# A nanobody against dihydroneopterin aldolase

The starting design was a nanobody lying across a helix and neighbouring strands of an alphaproteobacterial dihydroneopterin aldolase. All structures and outcomes here were computed, and none was measured in an assay.

Target: MSPSSVHGVRHILVSDLEFAMQIGAYHHEKGRMQRVRINLDLTVPDTPVDDHRLASVLDYCALVDRIRGHAVQGHVHLVETLAERIAALCLEDERVLHARIRVEKLEAIEDAAAAGVEIERRRG

Starting nanobody: EVQLVESGGGQVETGGSLRLSCQASGSILSLYPVAWFRQRPGKEREFVATITSYTGEITYGSSVKGRFTISRDNAKSTVYLQMNSLKPEDTAVYYCYAQGRREDSWGQGTQVTVSS

Predicted starting complex, target first:
């Protein structure tokens, strides 16, 4: 992979976002909250920044807020489904060219720190 | 560390209205989404409505959309659920819920009973 992208891209990172939600495919998982961990790496154009205008950059606080709001709405069976929904939220901002999303269940496997999925989605 | 206290439940006739309140300790409303859930007799808890902290985005469960309205008053540290056009199937214990930094929080619940 060539570093030629330094002309055109900036990476927006959200690391180790953790919260509880209803998730899991098994019957014993229904009605219970489980901790998930989310990592985002979003590629956007590296356009000029206006220090006085928040809209000149991607508002990752707003993105995190939306992710939390969607996660609280109901039981999600698969980590893949959550990852797809998060990717869709990330791509709603037209500046997002590529999104790498990792979703992990922290309580799924007794002797493992986490189990989950990582997906990549591109605009267009 | 976060306390949520619901109030406003009671008994009402079909077609009536009630307003539930959820008072939160600290600055929870400015940091995390707050949601209402309910548990109908013999059923699992189900999502009713949420309002996010930063964007203020609101989402409703399909069974209550158009009849219920969620709102917040940050000066009073309170989230409200206005319930209109109530039906017997709305009978449930209503819970306020907030995500926290390490642990989520539930209120104790408030009973809503809609009579025929």

The nanobody's CDR2 loop gathered around the target's Asp65, hydrogen bonding to it through residues 52 to 55. CDR1 rested on target Arg68 and Val72, CDR3 reached target Phe19, Ala20 and Met33, and framework side chains helped cover Val72 and Met33.

Each step mutated the current lead, initially this design, and was compared with it. Mutated positions belong to the nanobody, numbered sequentially rather than by an antibody scheme.

## Step 1: serine 53 to asparagine, tyrosine 54 to isoleucine

Predicted binding was unchanged, and the starting design remained the lead. Both positions kept their backbone bonds to target Asp65 but lost side-chain hydrogen bonds. Ile54 still lay against target Cys61, Ala62 and Asp65, suggesting that this packing mattered more than tyrosine's bond to target Asp59.

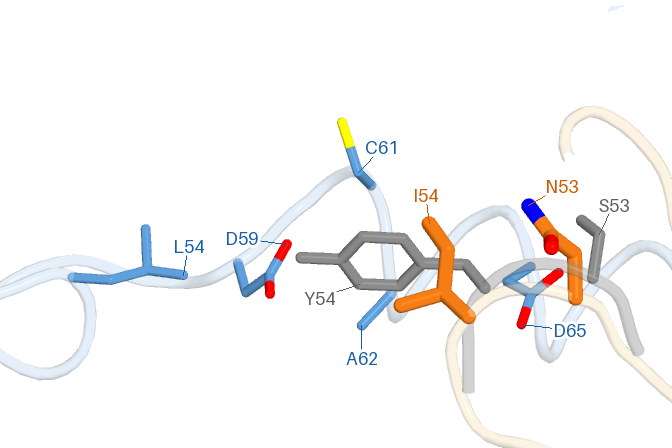
Asn53 and Ile54 near target Asp59, Cys61, Ala62 and Asp65, with old side chains gray, new ones orange and target residues blue. Here and below, any dashes link polar atoms that lie close in one sampled model; a bond that most other predictions lack is treated as absent in the text.

## Step 2: threonine 55 to histidine, tyrosine 97 to serine

This pair greatly reduced predicted binding, leaving no reliable pose. Thr55 had bonded to target Asp65, and Tyr97 had covered target Met33 and Val72. Serine is too small to provide such cover, though either mutation could have been responsible.

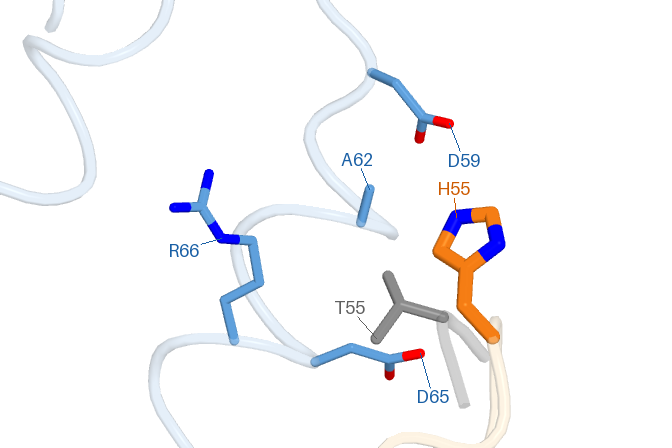
Threonine 55 to histidine, with target Ala62, Asp65 and Arg66.

## Step 3: serine 53 to isoleucine, aspartate 104 to glutamate

Predicted binding was reduced. Ile53 lacked serine's hydroxyl bond to target Asp65, and CDR3 residue 104 moved from target Ala20 to Met33. Despite new contacts elsewhere, Tyr32 left target Arg68 and Tyr54 left target Asp59. Since step 1 had tolerated losing the hydroxyl, a broader shift may have been the cause.

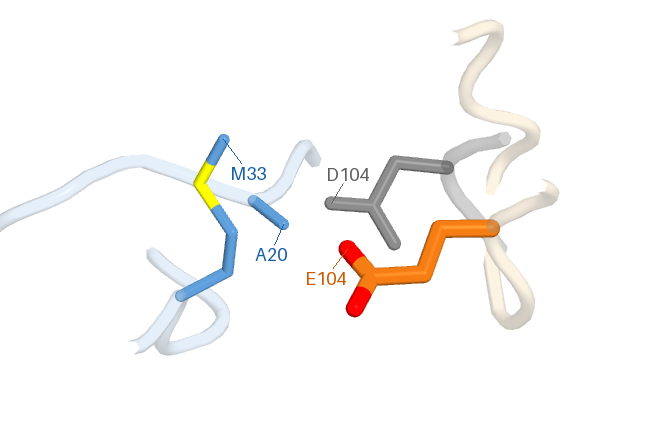
Aspartate 104 to glutamate, with target Ala20 and Met33.

## Step 4: alanine 35 to threonine, threonine 55 to serine

Here predicted binding was reduced. Thr35 met target Val72 as alanine had, but Ser55 kept only the backbone bond to target Asp65, giving up packing along the helix. Tyr32 and Asp104 also lost contacts. Position 55 may have needed more bulk than serine offered.

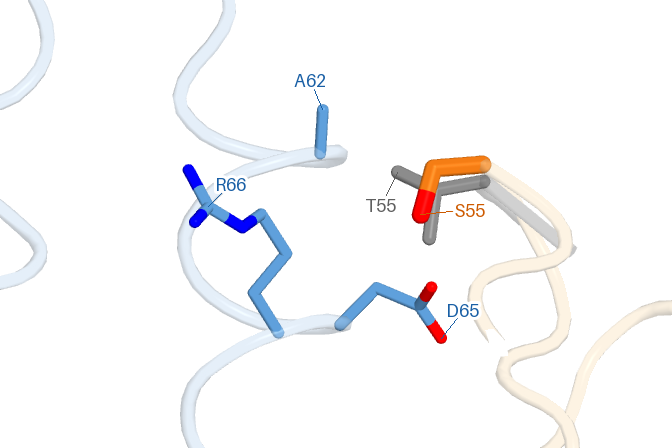
Threonine 55 to serine, with target Ala62, Asp65 and Arg66.

## Step 5: threonine 52 to tryptophan, serine 53 to lysine

Predicted binding was sharply reduced, and the nanobody could not be placed with confidence. Two small hydroxyl side chains had bonded to target Asp65. Their larger replacements probably crowded the loop, even though lysine's charge might complement an aspartate.

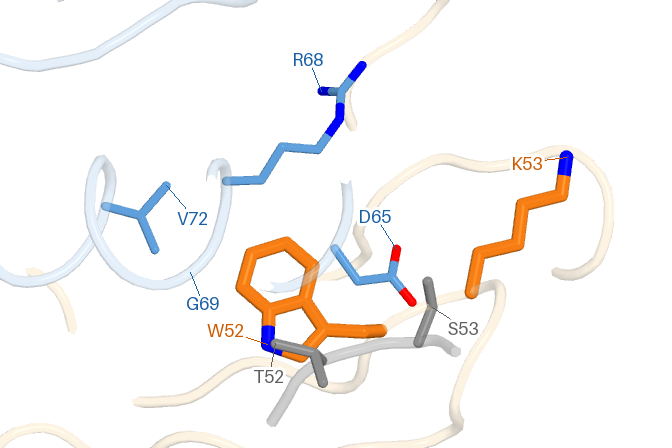
Trp52 and Lys53, with target Asp65, Arg68, Gly69 and Val72.

## Step 6: threonine 55 to leucine, glycine 56 to phenylalanine

These mutations improved predicted binding and entered the lead. Leu55 gave up threonine's side-chain hydrogen bond but kept the backbone bond and the packing on target Ala62, Asp65 and Arg66. Phe56 only grazed Asp65, while Gln99 gained contact with target Arg68. Leucine may have better suited the helix's aliphatic carbons, though its contribution was not isolated.

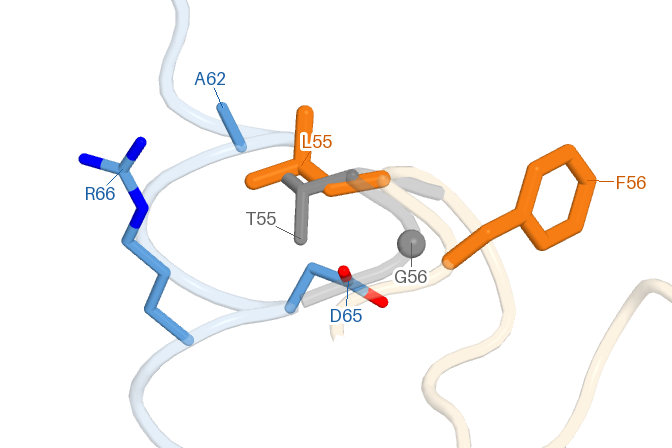
Leu55 and Phe56, with target Ala62, Asp65 and Arg66.

## Step 7: leucine 55 to lysine, glutamate 57 to tyrosine

The lead stood, as predicted binding was unchanged. Lys55 packed only on target Ala62, and Phe37 left target Val72. Tyr57 exchanged glutamate's salt bridge with target Arg66 for packing on Asp65 and Arg66, perhaps offsetting the losses.

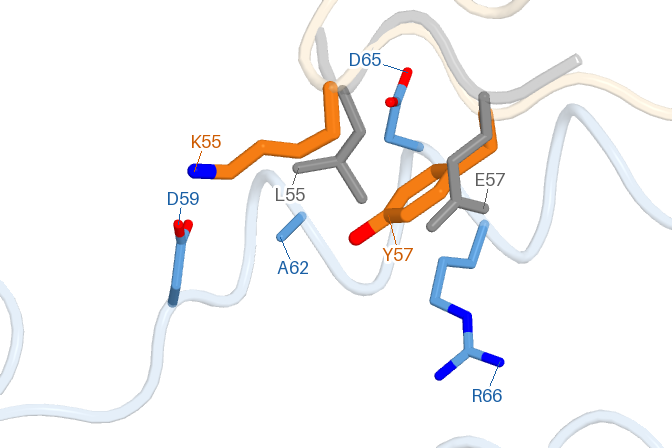
Lys55 and Tyr57, with target Asp59, Ala62, Asp65 and Arg66.

## Step 8: threonine 59 to serine, tyrosine 97 to isoleucine

A large reduction in predicted binding followed. Ser59 replaced packing on target Gln73 with a hydrogen bond. Ile97 hardly reached target Met33, and both it and Phe37 lost target Val72. Together with step 2, this suggested that the hydrophobic patch needed tyrosine's long, flat side chain.

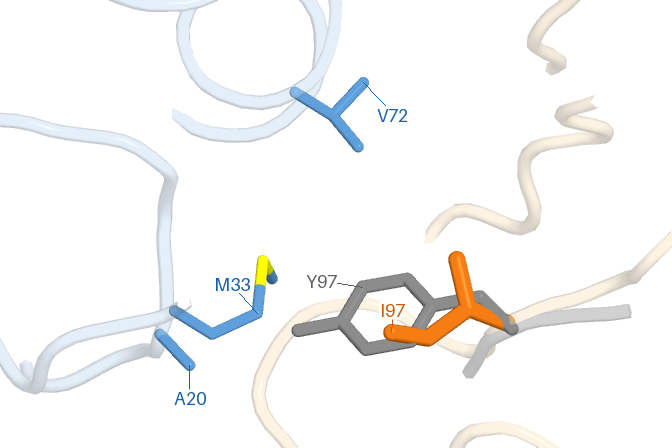
Tyrosine 97 to isoleucine, with target Ala20, Met33 and Val72.

## Step 9: proline 33 to threonine, arginine 101 to glycine

Predicted binding improved, and both mutations were carried forward. Thr33 merely brushed the helix where proline had packed on target Arg68. Gly101 preserved a bond to target Arg35, which used the backbone and required no side chain. The contacts did not explain the gain.

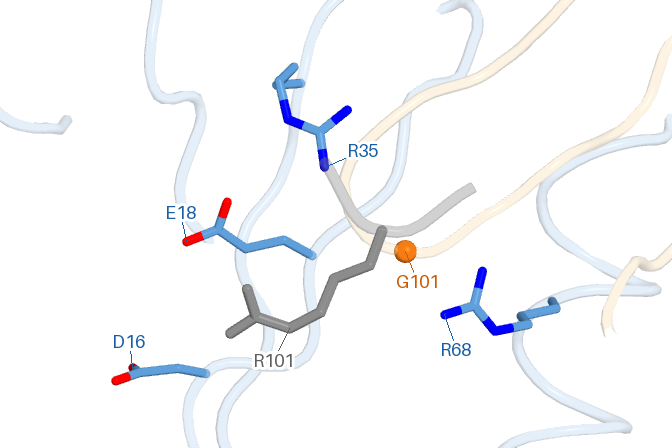
Arginine 101 to glycine, with target Asp16, Glu18, Arg35 and Arg68.

## Step 10: serine 53 to glycine, threonine 59 to tyrosine

With predicted binding unchanged, neither mutation was kept. Tyr59 extended threonine's contact with target Gln73 to Gly69, and Glu44, Arg45 and Tyr97 gained contacts. These gains may have been balanced by the loss of Ser53's hydroxyl bond to target Asp65 and Gly101's bond to target Arg35.

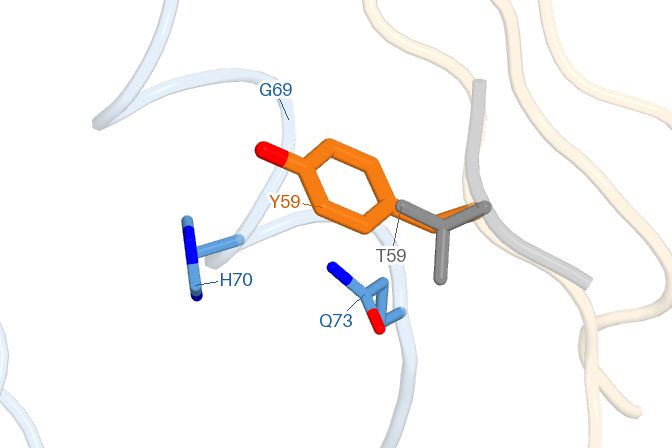
Threonine 59 to tyrosine, with target Gly69, His70 and Gln73.

## Step 11: threonine 33 to leucine, threonine 59 to tyrosine

This combination improved predicted binding and became the current lead. Leu33 packed on target Arg68 and Val72, which threonine had only skimmed. Tyr59 spread over target Gly69, His70 and Gln73, where glycine's lack of a side chain leaves room for a ring. Tyr32, Glu44 and Arg45 gained contacts too. Fuller coverage of the helix apparently outweighed losing Ser53's bonds to target Asp65 and Gln99's packing on target Phe19.

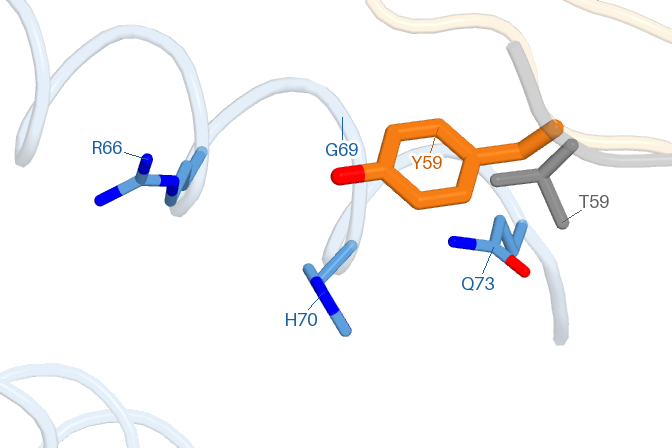
Threonine 59 to tyrosine, with target Arg66, Gly69, His70 and Gln73.

## Step 12: tyrosine 54 to asparagine, glutamine 99 to tryptophan

Predicted binding was greatly reduced. Trp99 traded glutamine's bonds to target Ala20 and Arg68 for a bond to Glu18 and broad packing on the strands. Asn54, however, almost left the helix, and Leu55 lost target Asp65 and Arg66. The loosened CDR2 may have cost more than the new packing supplied.

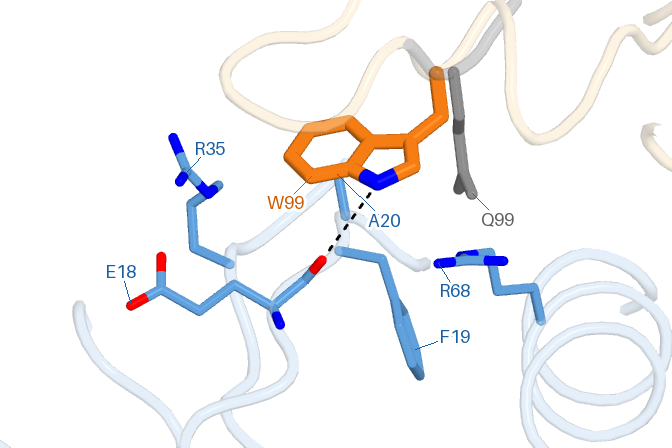
Glutamine 99 to tryptophan, with target Glu18, Phe19, Ala20, Arg35 and Arg68.

## Step 13: phenylalanine 56 to leucine, arginine 102 to asparagine

Predicted binding held steady, as did the lead. Position 56 stayed peripheral. Asn102 surrendered arginine's salt bridge with target Glu18 and backbone bond to target Arg35, which thus appeared to contribute little.

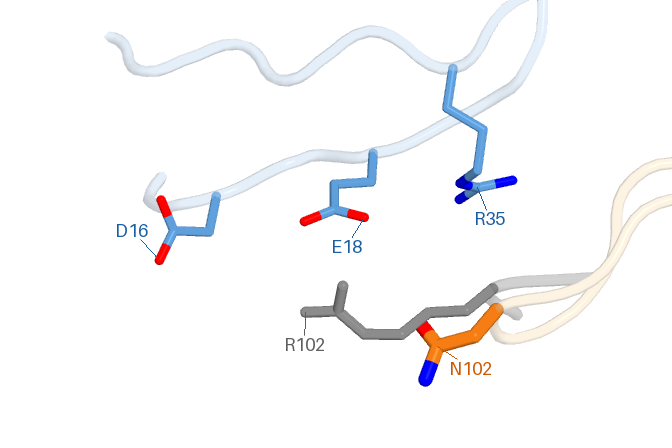
Arginine 102 to asparagine, with target Asp16, Glu18 and Arg35.

## Step 14: threonine 50 to phenylalanine, tyrosine 54 to asparagine

The pair steeply reduced predicted binding. Phe50 added target Gly69 and Gln73 to threonine's contact with Val72, but Phe47 lost Val72. Asn54 held target Asp65 while abandoning Asp59, Cys61 and Ala62, and Thr52 and Leu55 lost interactions with Asp65. Crowding at 50 and thinner packing at 54 were both plausible causes.

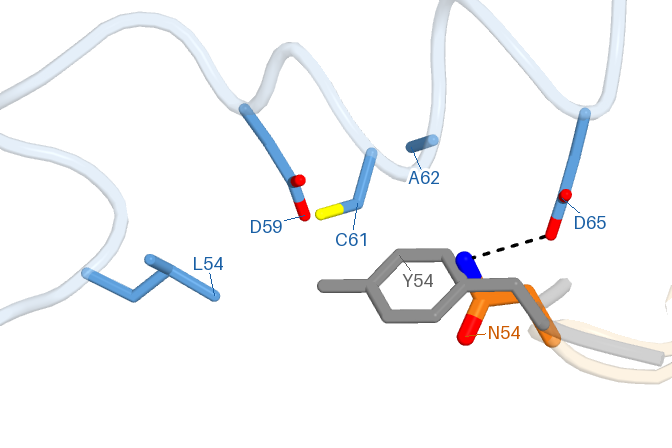
Tyrosine 54 to asparagine, with target Asp59, Cys61, Ala62 and Asp65.

## Step 15: phenylalanine 56 to tyrosine, arginine 102 to proline

Predicted binding was unchanged, and the lead was retained. Tyr56 grazed target Asp65 as phenylalanine had, while Pro102 made no lasting contact. Arginine's bonds to target Glu18 and Arg35 again seemed dispensable.

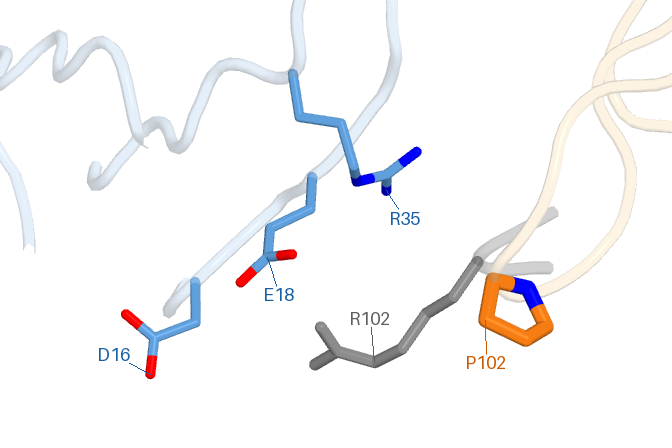
Arginine 102 to proline, with target Asp16, Glu18 and Arg35.

## Step 16: leucine 33 to asparagine, threonine 52 to histidine

Predicted binding was heavily reduced, and no dependable pose emerged. The mutations replaced a hydrophobic contact with target Arg68 and Val72 and a hydroxyl bonded to target Asp65. As in step 5, a ring at 52 may not have fitted.

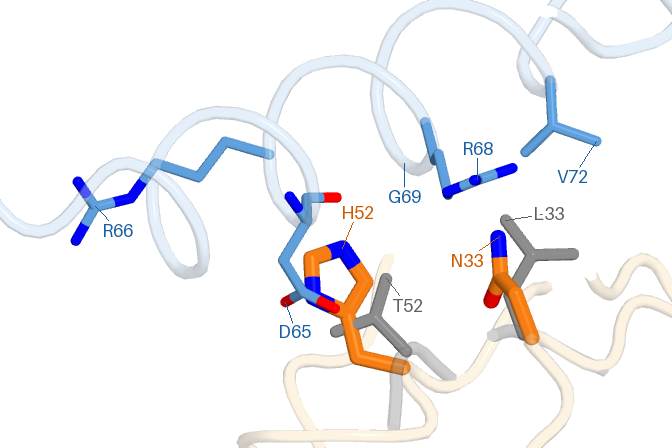
Asn33 and His52 laid onto the earlier design's pose, with target Asp65, Arg66, Arg68, Gly69 and Val72.

## Step 17: tyrosine 54 to asparagine, tyrosine 59 to aspartate

These mutations markedly reduced predicted binding. Asn54 kept only target Asp65, and Asp59 of the nanobody bonded to target Gln73 but uncovered Gly69 and His70. Glu44, Arg45 and Leu55 also lost contacts. New packing by Phe56 and Glu57 apparently could not replace two rings.

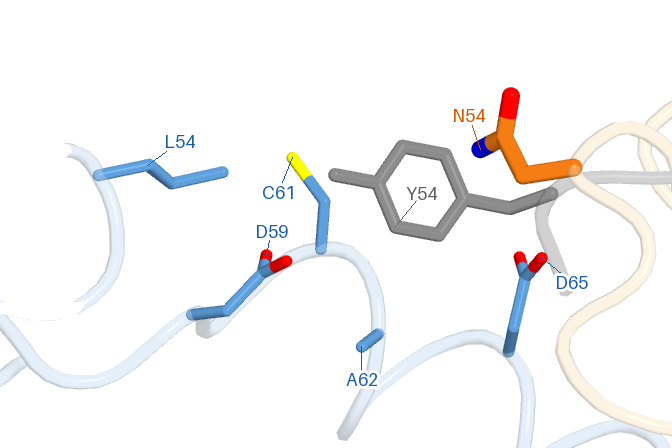
Tyrosine 54 to asparagine, with target Asp59, Cys61, Ala62 and Asp65.

## The final design

The best design came from step 11 and carried Leu33, Leu55, Phe56, Tyr59 and Gly101. Its predicted binding was greatly improved over the start, with a confidently modelled interface.

Final nanobody: EVQLVESGGGQVETGGSLRLSCQASGSILSLYLVAWFRQRPGKEREFVATITSYLFEIYYGSSVKGRFTISRDNAKSTVYLQMNSLKPEDTAVYYCYAQGGREDSWGQGTQVTVSS

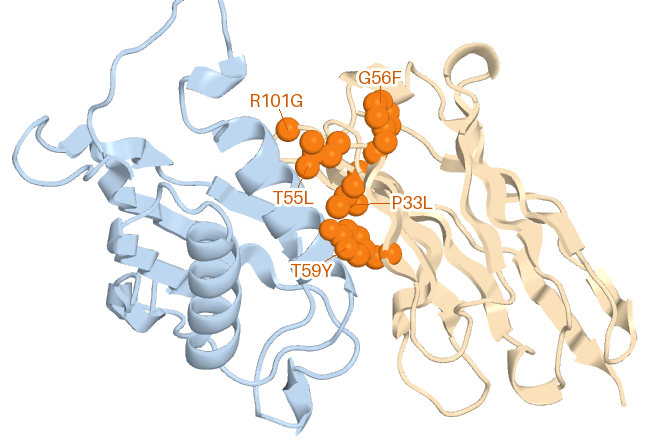
The final complex, with the target pale blue, the nanobody pale orange and side chains differing from the start as orange spheres.

## What this target wants

The predictions favor broad packing along the helix, anchored by hydrogen bonds to target Asp65 from a small Thr52 and the backbone at 54 and 55. They favor tyrosine or isoleucine at 54 over target Cys61 and Ala62, leucine beside it at 55, leucine at 33 against target Arg68 and Val72, and tyrosine at 59 over target Gly69, His70 and Gln73. Tyr97, helped by framework aromatics, covers the target's Met33 and Val72.

Position 56 accepted several large side chains, and the salt bridges from 57 and 102 appeared replaceable. The predictions disfavor rings at 52, asparagine at 54, smaller residues at 97, and serine or aspartate at 59, although each was tried only alongside another mutation.